# Editing an antibody Fv against a HeH/LEM domain-containing protein

The target is a HeH/LEM domain-containing protein from Burkholderiales: MEQVETMKVKSSDSATQGDFVLINKSDFNAEVHELFDPNGVTKKAMNVEEIKAALAAKNIVIPDGVTKKADLQALLDAANQENK

The starting Fv, numbered sequentially along its heavy (H:) and light (L:) chains, is: VH: DVQLQESGPSLVKPSQTLSLTCSVTGDSITNKYWSWIRKFPGNRLEYMGYVLNDTIKLYNPSLKSRISITRDTSKNQYYLDLNSVTTEDTATYYCANVYQNYWGQGTLVTVSA VL: DIVLTQSPATLSVTPGNSVSLSCRASQSVENRLHWYQQKSHESPRLLIKAANTLASGIPSRFSGSGSGTDFTLSINSVETEDFGMYFCQQRYSQITTFGGGTKLEIK

Structure prediction before any mutation:
Amino acid sequence: MEQVETMKVKSSDSATQGDFVLINKSDFNAEVHELFDPNGVTKKAMNVEEIKAALAAKNIVIPDGVTKKADLQALLDAANQENK
Amino acid sequence: DVQLQESGPSLVKPSQTLSLTCSVTGDSITNKYWSWIRKFPGNRLEYMGYVLNDTIKLYNPSLKSRISITRDTSKNQYYLDLNSVTTEDTATYYCANVYQNYWGQGTLVTVSA
Amino acid sequence: DIVLTQSPATLSVTPGNSVSLSCRASQSVENRLHWYQQKSHESPRLLIKAANTLASGIPSRFSGSGSGTDFTLSINSVETEDFGMYFCQQRYSQITTFGGGTKLEIK
Repeated sequence: MEQVETMKVKSSDSATQGDFVLINKSDFNAEVHELFDPNGVTKKAMNVEEIKAALAAKNIVIPDGVTKKADLQALLDAANQENK
Repeated sequence: DVQLQESGPSLVKPSQTLSLTCSVTGDSITNKYWSWIRKFPGNRLEYMGYVLNDTIKLYNPSLKSRISITRDTSKNQYYLDLNSVTTEDTATYYCANVYQNYWGQGTLVTVSA
Repeated sequence: DIVLTQSPATLSVTPGNSVSLSCRASQSVENRLHWYQQKSHESPRLLIKAANTLASGIPSRFSGSGSGTDFTLSINSVETEDFGMYFCQQRYSQITTFGGGTKLEIK
């Protein structure tokens, strides 16, 4: 029977790990972990490289000159409208 | 479900501007990839470009400054304008979102004197 | 531009036989190669996405393989509704391009 308490923290690699990972509470380190709020709309702000990796996984080509994070995020947000 | 329908003239004279409308029903066009693709006689397909929003657009370099793709979110429509057409622009024009696999039925536009 | 060369241009086959269609890219497109079918007077129909992933609603007799520059669409036991044009499309470069197509026709 497992008795290890866990908690959700924000993922450092959303493209491969999703929005959160589970860690033991005893392993929490505020210098490197950020608490995941399941009630928050933390579509975590991805960095540029995370956004590019997500676009590549969806086969979305990034236009020349689109380098600003906000524009790359707009490309990814539109790509999350995949066919059902 | 999402449906796309092309509309516009079937005949355009050389040197004029070809203008087409894509009407989208079943979903908002906001923040989605809206493309134009054409098929020439002889079955060659050409991707013309897309509009995502008023800032982010992609145009095929082969069309240079002749092409403009715009949208009107209040009408849920997006548009193709192709300037200075020649008979070589005769093709079936499709509106599409290729990333979400939505296609219109296509409209034949003939450029002829 | 990335040129996609499809071969053969025309492929005649008796229903029930299997076929393979080739698409070769002028440079690597990784796995960002898609396959479409287009019948007369219809819009293109997506068959295979990302080289080898079957699109929703497509029969399992269709399959795709390859990566980089050399790609194949396979149709196991061709049916009469499969006749028509087949196109490959790359989504690697900022402007997607299509191959010249292969016509699959009844022998």

All structures and changes in binding described here are a model's predictions, not laboratory measurements.

## The heavy-chain loops and their light-chain neighbours

The first candidate combines H:Asn31Val, H:Tyr50Asp and H:Tyr102Phe, and the model finds it less likely to bind than the start, which remains the working design. Originally, H:Asn31 in CDR-H1 grazes the target's Ala78 and Gln81 (target residues carry no prefix). H:Tyr50 in CDR-H2 brushes Val61, Pro63 and Leu75, while H:Tyr102 in CDR-H3 has no stable partner. The edited Fv cannot be placed reliably, so its contacts are unknown. A carboxylate may suit the nonpolar surroundings of H:50 poorly, but the edits cannot be separated here.

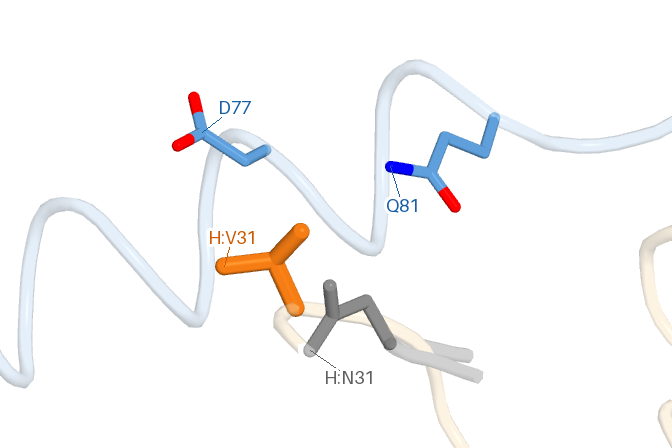
H:Asn31Val is shown near Asp77 and Gln81, with the old side chain gray, the new one orange and target residues blue. The close-ups each come from a single predicted structure, whose polar contacts are dashed; the text follows the consensus of the predictions, so the two can differ.

With H:Lys32Asn, H:Leu52Ala and L:Ser93Phe, binding becomes far less likely by the model. In the working design, H:Lys32 rests against Gln81, H:Leu52 covers the helical residues Ala74, Leu75 and Ala78, and L:Ser93 just reaches Val61. No dependable complex emerges for the candidate. Alanine would leave much of that hydrophobic patch uncovered, which plausibly contributes.

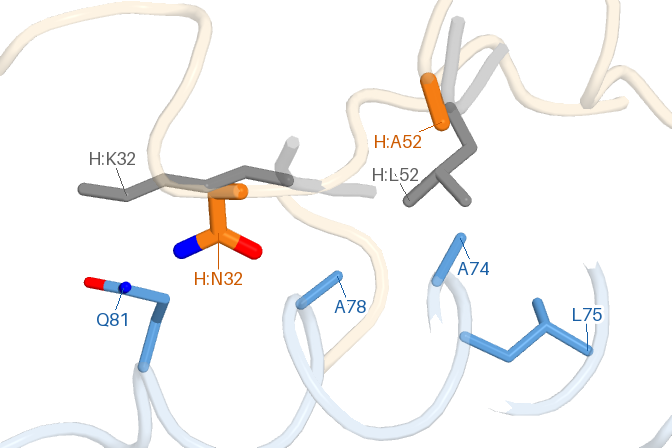
H:Leu52Ala and H:Lys32Asn are overlaid on the earlier pose beside Ala74, Leu75, Ala78 and Gln81.

H:Tyr50Ala, made alone, lowers the predicted likelihood of binding. The tyrosine only skims Val61, Pro63 and Leu75, yet without it the model is unsure where the Fv sits. Such light contacts hardly explain the loss. The ring may instead support the surrounding antibody loops, a role that target contacts would not reveal.

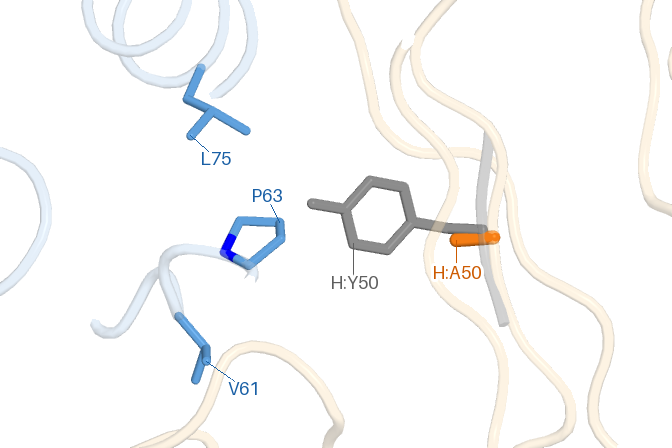
H:Tyr50Ala is overlaid on the earlier pose near Val61, Pro63 and Leu75.

The H:Tyr102Met candidate is about as likely to bind as the working design, by the model, and is not kept. Neither side chain holds a contact with the target, which probably explains the tolerance. Nearby, H:Gln100 stops packing against Gln81 at no evident cost.

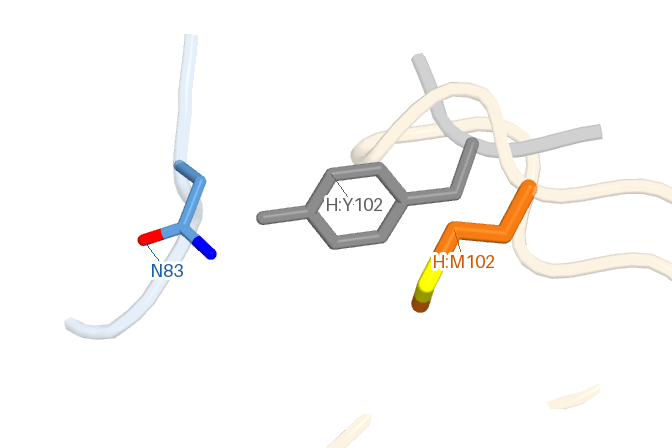
H:Tyr102Met is shown with the target's Asn83.

Together, H:Tyr99Phe, H:Tyr102Pro and L:Arg32Tyr give an Fv that the model considers less likely to bind. Beforehand, H:Tyr99 lies against Ile60, and L:Arg32 in CDR-L1 against Ala56 and Asn59. Afterwards the placement is too uncertain to read. Proline restricts the backbone and could distort CDR-H3 without touching the target, although the lost hydroxyl or positive charge could also matter.

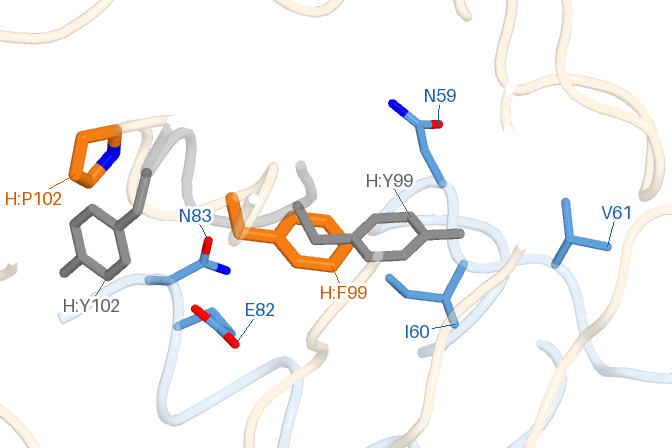
H:Tyr99Phe and H:Tyr102Pro appear with Asn59, Ile60, Val61, Glu82 and Asn83.

## Along the target helix from Asp71 to Glu82

The single CDR-H1 edit H:Tyr33Arg makes binding more likely by the model, and this candidate becomes the working design. Tyrosine lies against Ile60, Leu75, Ala78 and Ala79 and hydrogen-bonds to the backbone of Leu75. Arginine instead packs against Glu82, forms a salt bridge with it and adds a backbone hydrogen bond.

The surroundings shift too. H:Thr55 now meets Asp71 and H:Ile56 meets Val66, while H:Tyr99 leaves Ile60 and H:Gln100 loses its packing and hydrogen bond with Gln81. Pairing a long, positive side chain with the glutamate, together with this adjustment, appears to outweigh the contacts given up.

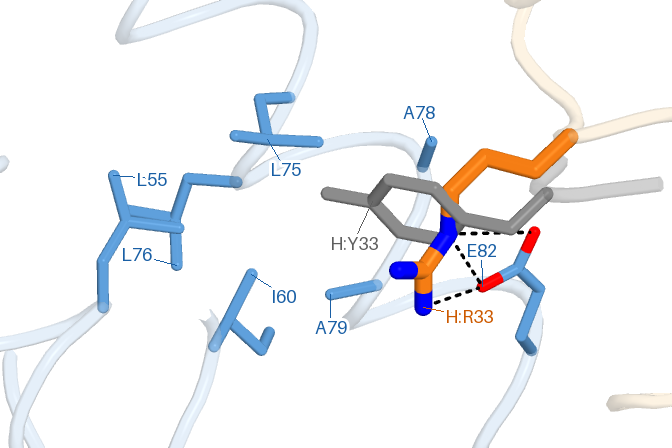
H:Tyr33Arg is shown among target residues including Ile60, Leu75, Ala78, Ala79 and Glu82.

Next come H:Lys32Glu, L:Arg32Gly and L:Tyr92Arg, and the modelled chance of binding falls. H:32 trades faint contact with Ala78 and Glu82 for faint contact with Gln81. Glycine at L:32 gives up packing against Asn59, although L:Arg92 packs and hydrogen-bonds there in place of the tyrosine's backbone bond. H:Gln100 regains its bond to Gln81, but H:Ile56 leaves Leu75, and H:Arg33 loses its packing and backbone bond with Glu82. One possibility is that a negative charge next to H:Arg33 disturbs its fit against that glutamate.

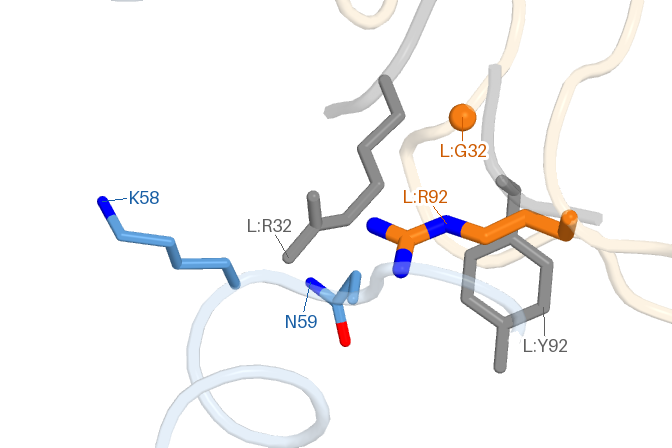
L:Tyr92Arg and L:Arg32Gly are drawn beside Lys58 and Asn59.

A candidate carrying H:Arg33Leu, H:Thr55Ser and L:Tyr92Phe is predicted to be less likely to bind. Leucine settles against Leu75 and Ala78, abandoning Glu82. H:Ser55 loses the threonine's contact with Asp71, and L:Phe92 merely brushes Val61, without the backbone bond to Asn59. Hydrophobic packing at H:33 apparently does not repay these combined losses.

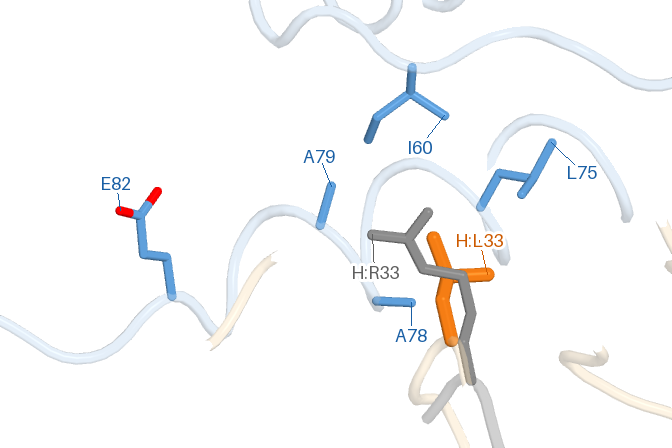
H:Arg33Leu is shown with Ile60, Leu75, Ala78, Ala79 and Glu82.

H:Arg33His, H:Leu52Arg and H:Tyr99Met leave the Fv far less likely to bind in the model's view. In the working design, H:Arg33 and H:Tyr99 both engage Glu82, while H:Leu52 covers Leu75 and Ala78. The candidate has no trustworthy placement, so only chemistry can suggest reasons. Histidine is shorter than arginine and mostly neutral, and arginine at H:52 would bring a charge to a nonpolar surface.

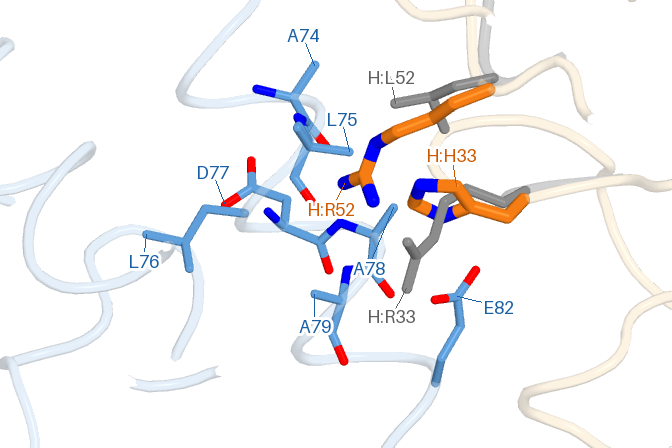
H:Arg33His and H:Leu52Arg are overlaid on the earlier pose beside Ala74 through Ala79 and Glu82.

Pairing H:Tyr50Ile with H:Thr55Arg reduces the computed likelihood of binding. H:Arg55 keeps the packing against Asp71 and adds a salt bridge, and L:Gln94 gains contact with Pro63. Isoleucine, however, loses the tyrosine's light touch on Pro63 and Leu75. Given the H:Tyr50Ala result, the missing ring is the likelier cause, and the value of the new salt bridge on its own remains unknown.

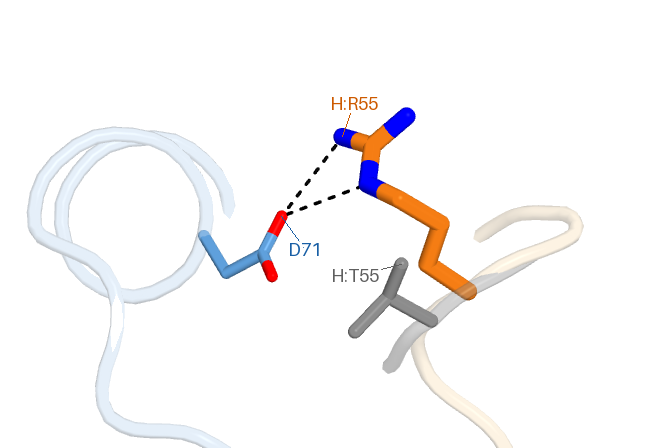
H:Thr55Arg is drawn with the target's Asp71.

When H:Arg33Ser, H:Thr55Ser and H:Tyr99Asn are made together, the model rates binding far less likely. The old residues at H:33 and H:99 contact Glu82, and H:Thr55 contacts Asp71. Their smaller replacements yield no reliable complex. Serine has neither the reach nor the charge for a salt bridge, making H:33 a reasonable suspect, though its effect is not isolated.

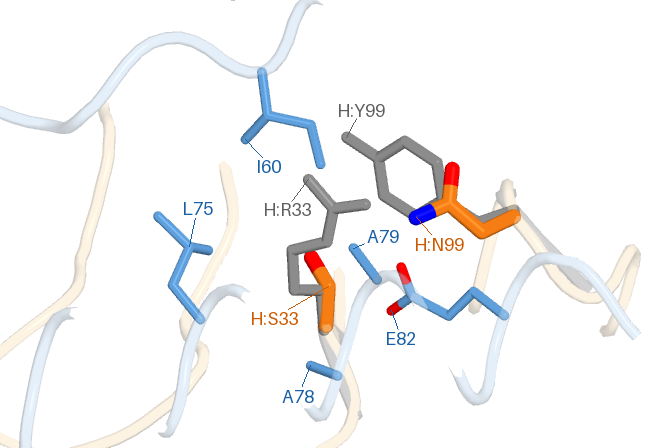
H:Tyr99Asn and H:Arg33Ser are overlaid on the earlier pose with Ile60, Leu75, Ala78, Ala79 and Glu82.

## The Asn59 loop and the edges of the interface

The combination of H:Tyr50Ile and L:Gln94Asn is less likely to bind, according to the model. In CDR-L3, the shorter amide exchanges packing against Val61 for packing against Pro63 and a hydrogen bond to Asp64. H:Ile50 again lacks a stable target contact, and H:Ile56 loses Leu75. Both H:Tyr50Ile candidates thus fall behind despite new polar contacts elsewhere, which strengthens the case for the tyrosine.

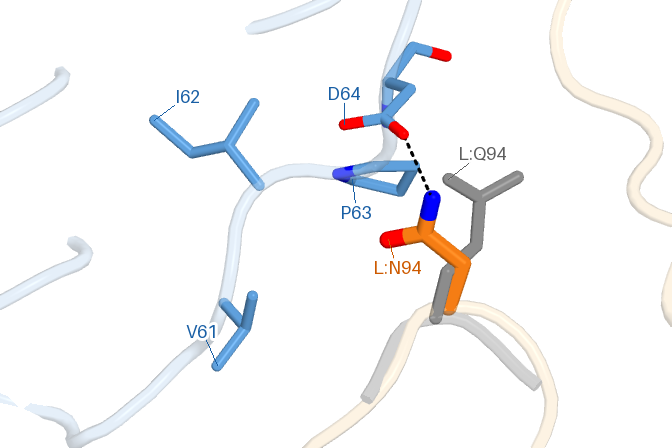
L:Gln94Asn is shown beside Val61, Ile62, Pro63 and Asp64, with the old binder overlaid on the new pose.

With H:Tyr99Asn, L:Arg32Tyr and L:Ser93Gly, the predicted chance of binding rises, and all three edits enter the working design. H:Asn99 still packs against Glu82, and L:Tyr32 takes over the arginine's packing against Asn59. L:Gly93 grazes Val61, where the serine has no lasting contact. L:Arg91 gains a backbone hydrogen bond to Asn59, while L:Gln94 lets go of Val61.

An aromatic face may suit the flat amide of Asn59, and glycine may let CDR-L3 settle differently, but no single edit can take the credit. Notice that H:Tyr99Asn and L:Arg32Tyr each appeared in an earlier losing candidate: a group's outcome need not apply to each member.

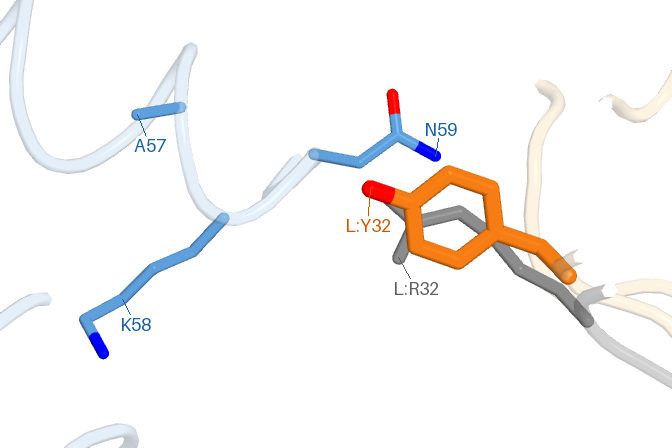
L:Arg32Tyr is drawn beside Ala57, Lys58 and Asn59.

H:Asn31Asp with H:Leu52Tyr makes modelled binding far less likely. Before the edits, H:Asn31 skims Ala78 and Gln81, and H:Leu52 fits against Leu75 and Ala78. After them, the model cannot settle on an arrangement. Tyrosine may be too bulky here. Alanine, arginine and tyrosine at H:52 all accompany large losses, suggesting that both size and nonpolar character matter, though each comes with other edits.

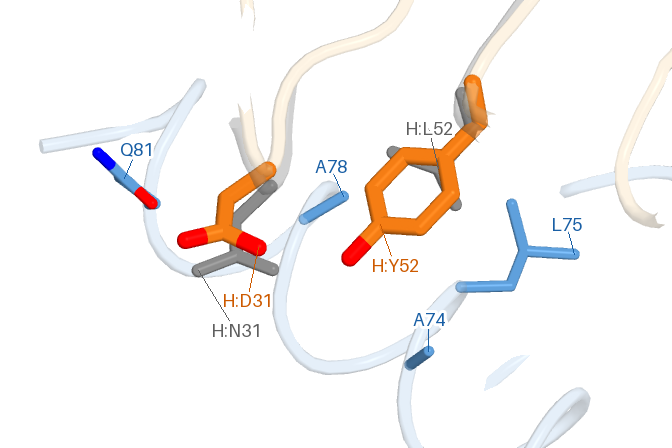
H:Leu52Tyr and H:Asn31Asp appear with Ala74, Leu75, Ala78 and Gln81.

On its own, L:Arg91Ile leaves the predicted likelihood of binding essentially unchanged, so the working design keeps arginine. The backbone hydrogen bond to Asn59 gives way to glancing contacts with Asn59 and Val61. Neither that bond nor the positive charge seems essential.

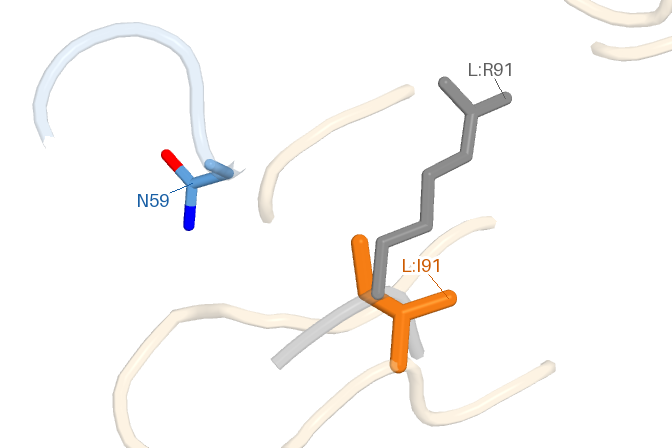
L:Arg91Ile is shown near Asn59, with the old binder overlaid on the new pose.

The candidate with H:Asn31Gly and H:Thr55Ser is more likely to bind, by the model, and becomes the working design. Glycine grazes Ala78 and Gln81 just as asparagine does. Serine only brushes Val66 and Asp71, whereas threonine packs against Asp71. These contacts do not explain the gain. Smaller residues may let the loops sit more comfortably, but that is conjecture.

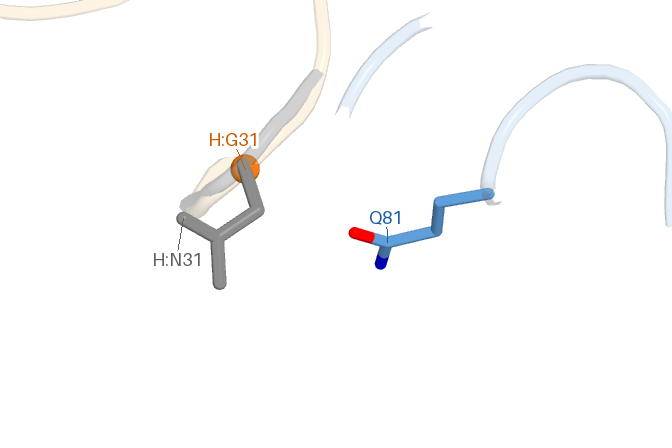
H:Asn31Gly is drawn with the target's Gln81.

Introducing H:Gly31Asp and L:Tyr32Ser makes binding less likely in the model, and neither edit is kept. H:31 retains its faint contacts with Ala78 and Gln81. Serine at L:32 scarcely reaches Asn59, L:Arg91 loses its backbone bond there, and L:Gln94 returns to Val61. Since that bond seemed dispensable in L:Arg91Ile, the lost ring packing or the replacement of a flexible glycine with an acid is the more plausible cause.

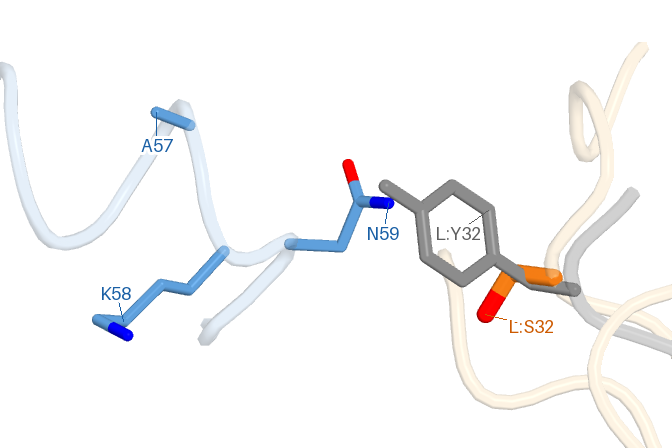
L:Tyr32Ser is shown beside Ala57, Lys58 and Asn59.

## The whole interface

The best design overall carries H:Asn31Gly, H:Tyr33Arg, H:Thr55Ser, H:Tyr99Asn, L:Arg32Tyr and L:Ser93Gly. By the model it is far more likely to bind than the start, although confidence in its predicted interface is only moderate.

Its sequence is: VH: DVQLQESGPSLVKPSQTLSLTCSVTGDSITGKRWSWIRKFPGNRLEYMGYVLNDSIKLYNPSLKSRISITRDTSKNQYYLDLNSVTTEDTATYYCANVNQNYWGQGTLVTVSA VL: DIVLTQSPATLSVTPGNSVSLSCRASQSVENYLHWYQQKSHESPRLLIKAANTLASGIPSRFSGSGSGTDFTLSINSVETEDFGMYFCQQRYGQITTFGGGTKLEIK

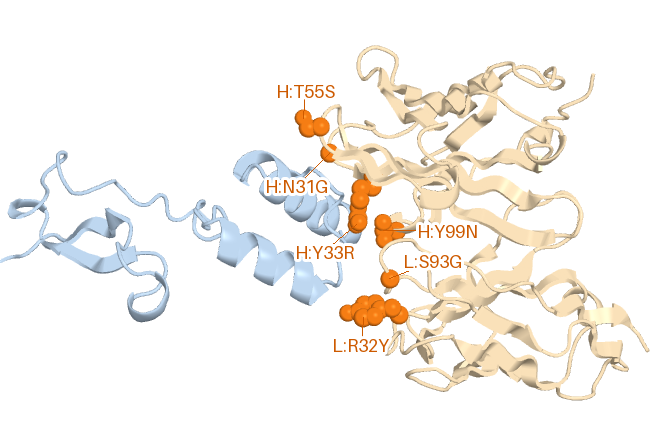
The whole final complex shows the target in pale blue and the binder in pale orange, with side chains that differ from the start as orange spheres.

The predictions favor a binder that pairs a positive charge with Glu82, covers the nonpolar face of the same helix and holds Asn59 with its light chain. Arginine at H:33 has the clearest support, as the only gain traced to a single edit. H:Lys32, H:Asn99 and H:Gln100 pack around Glu82 with it. In CDR-H2, the favored design uses medium-sized hydrophobic residues: H:Leu52 on Leu75 and Ala78, with H:Ile56 on Val66 and Asp71 and H:Leu58 on Pro63, though the latter two are never varied. At Asn59, it offers the ring of L:Tyr32 and backbone hydrogen bonds from L:Arg91 and L:Tyr92.

The predictions also favor keeping tyrosine at H:50 despite its sparse contacts, and they accommodate small residues at H:31, H:55 and L:93. On the less certain evidence of grouped edits, they argue against removing the charge at H:33, making H:52 tiny, charged or bulky, placing acids at H:31 or H:32, and shrinking L:32 to glycine or serine.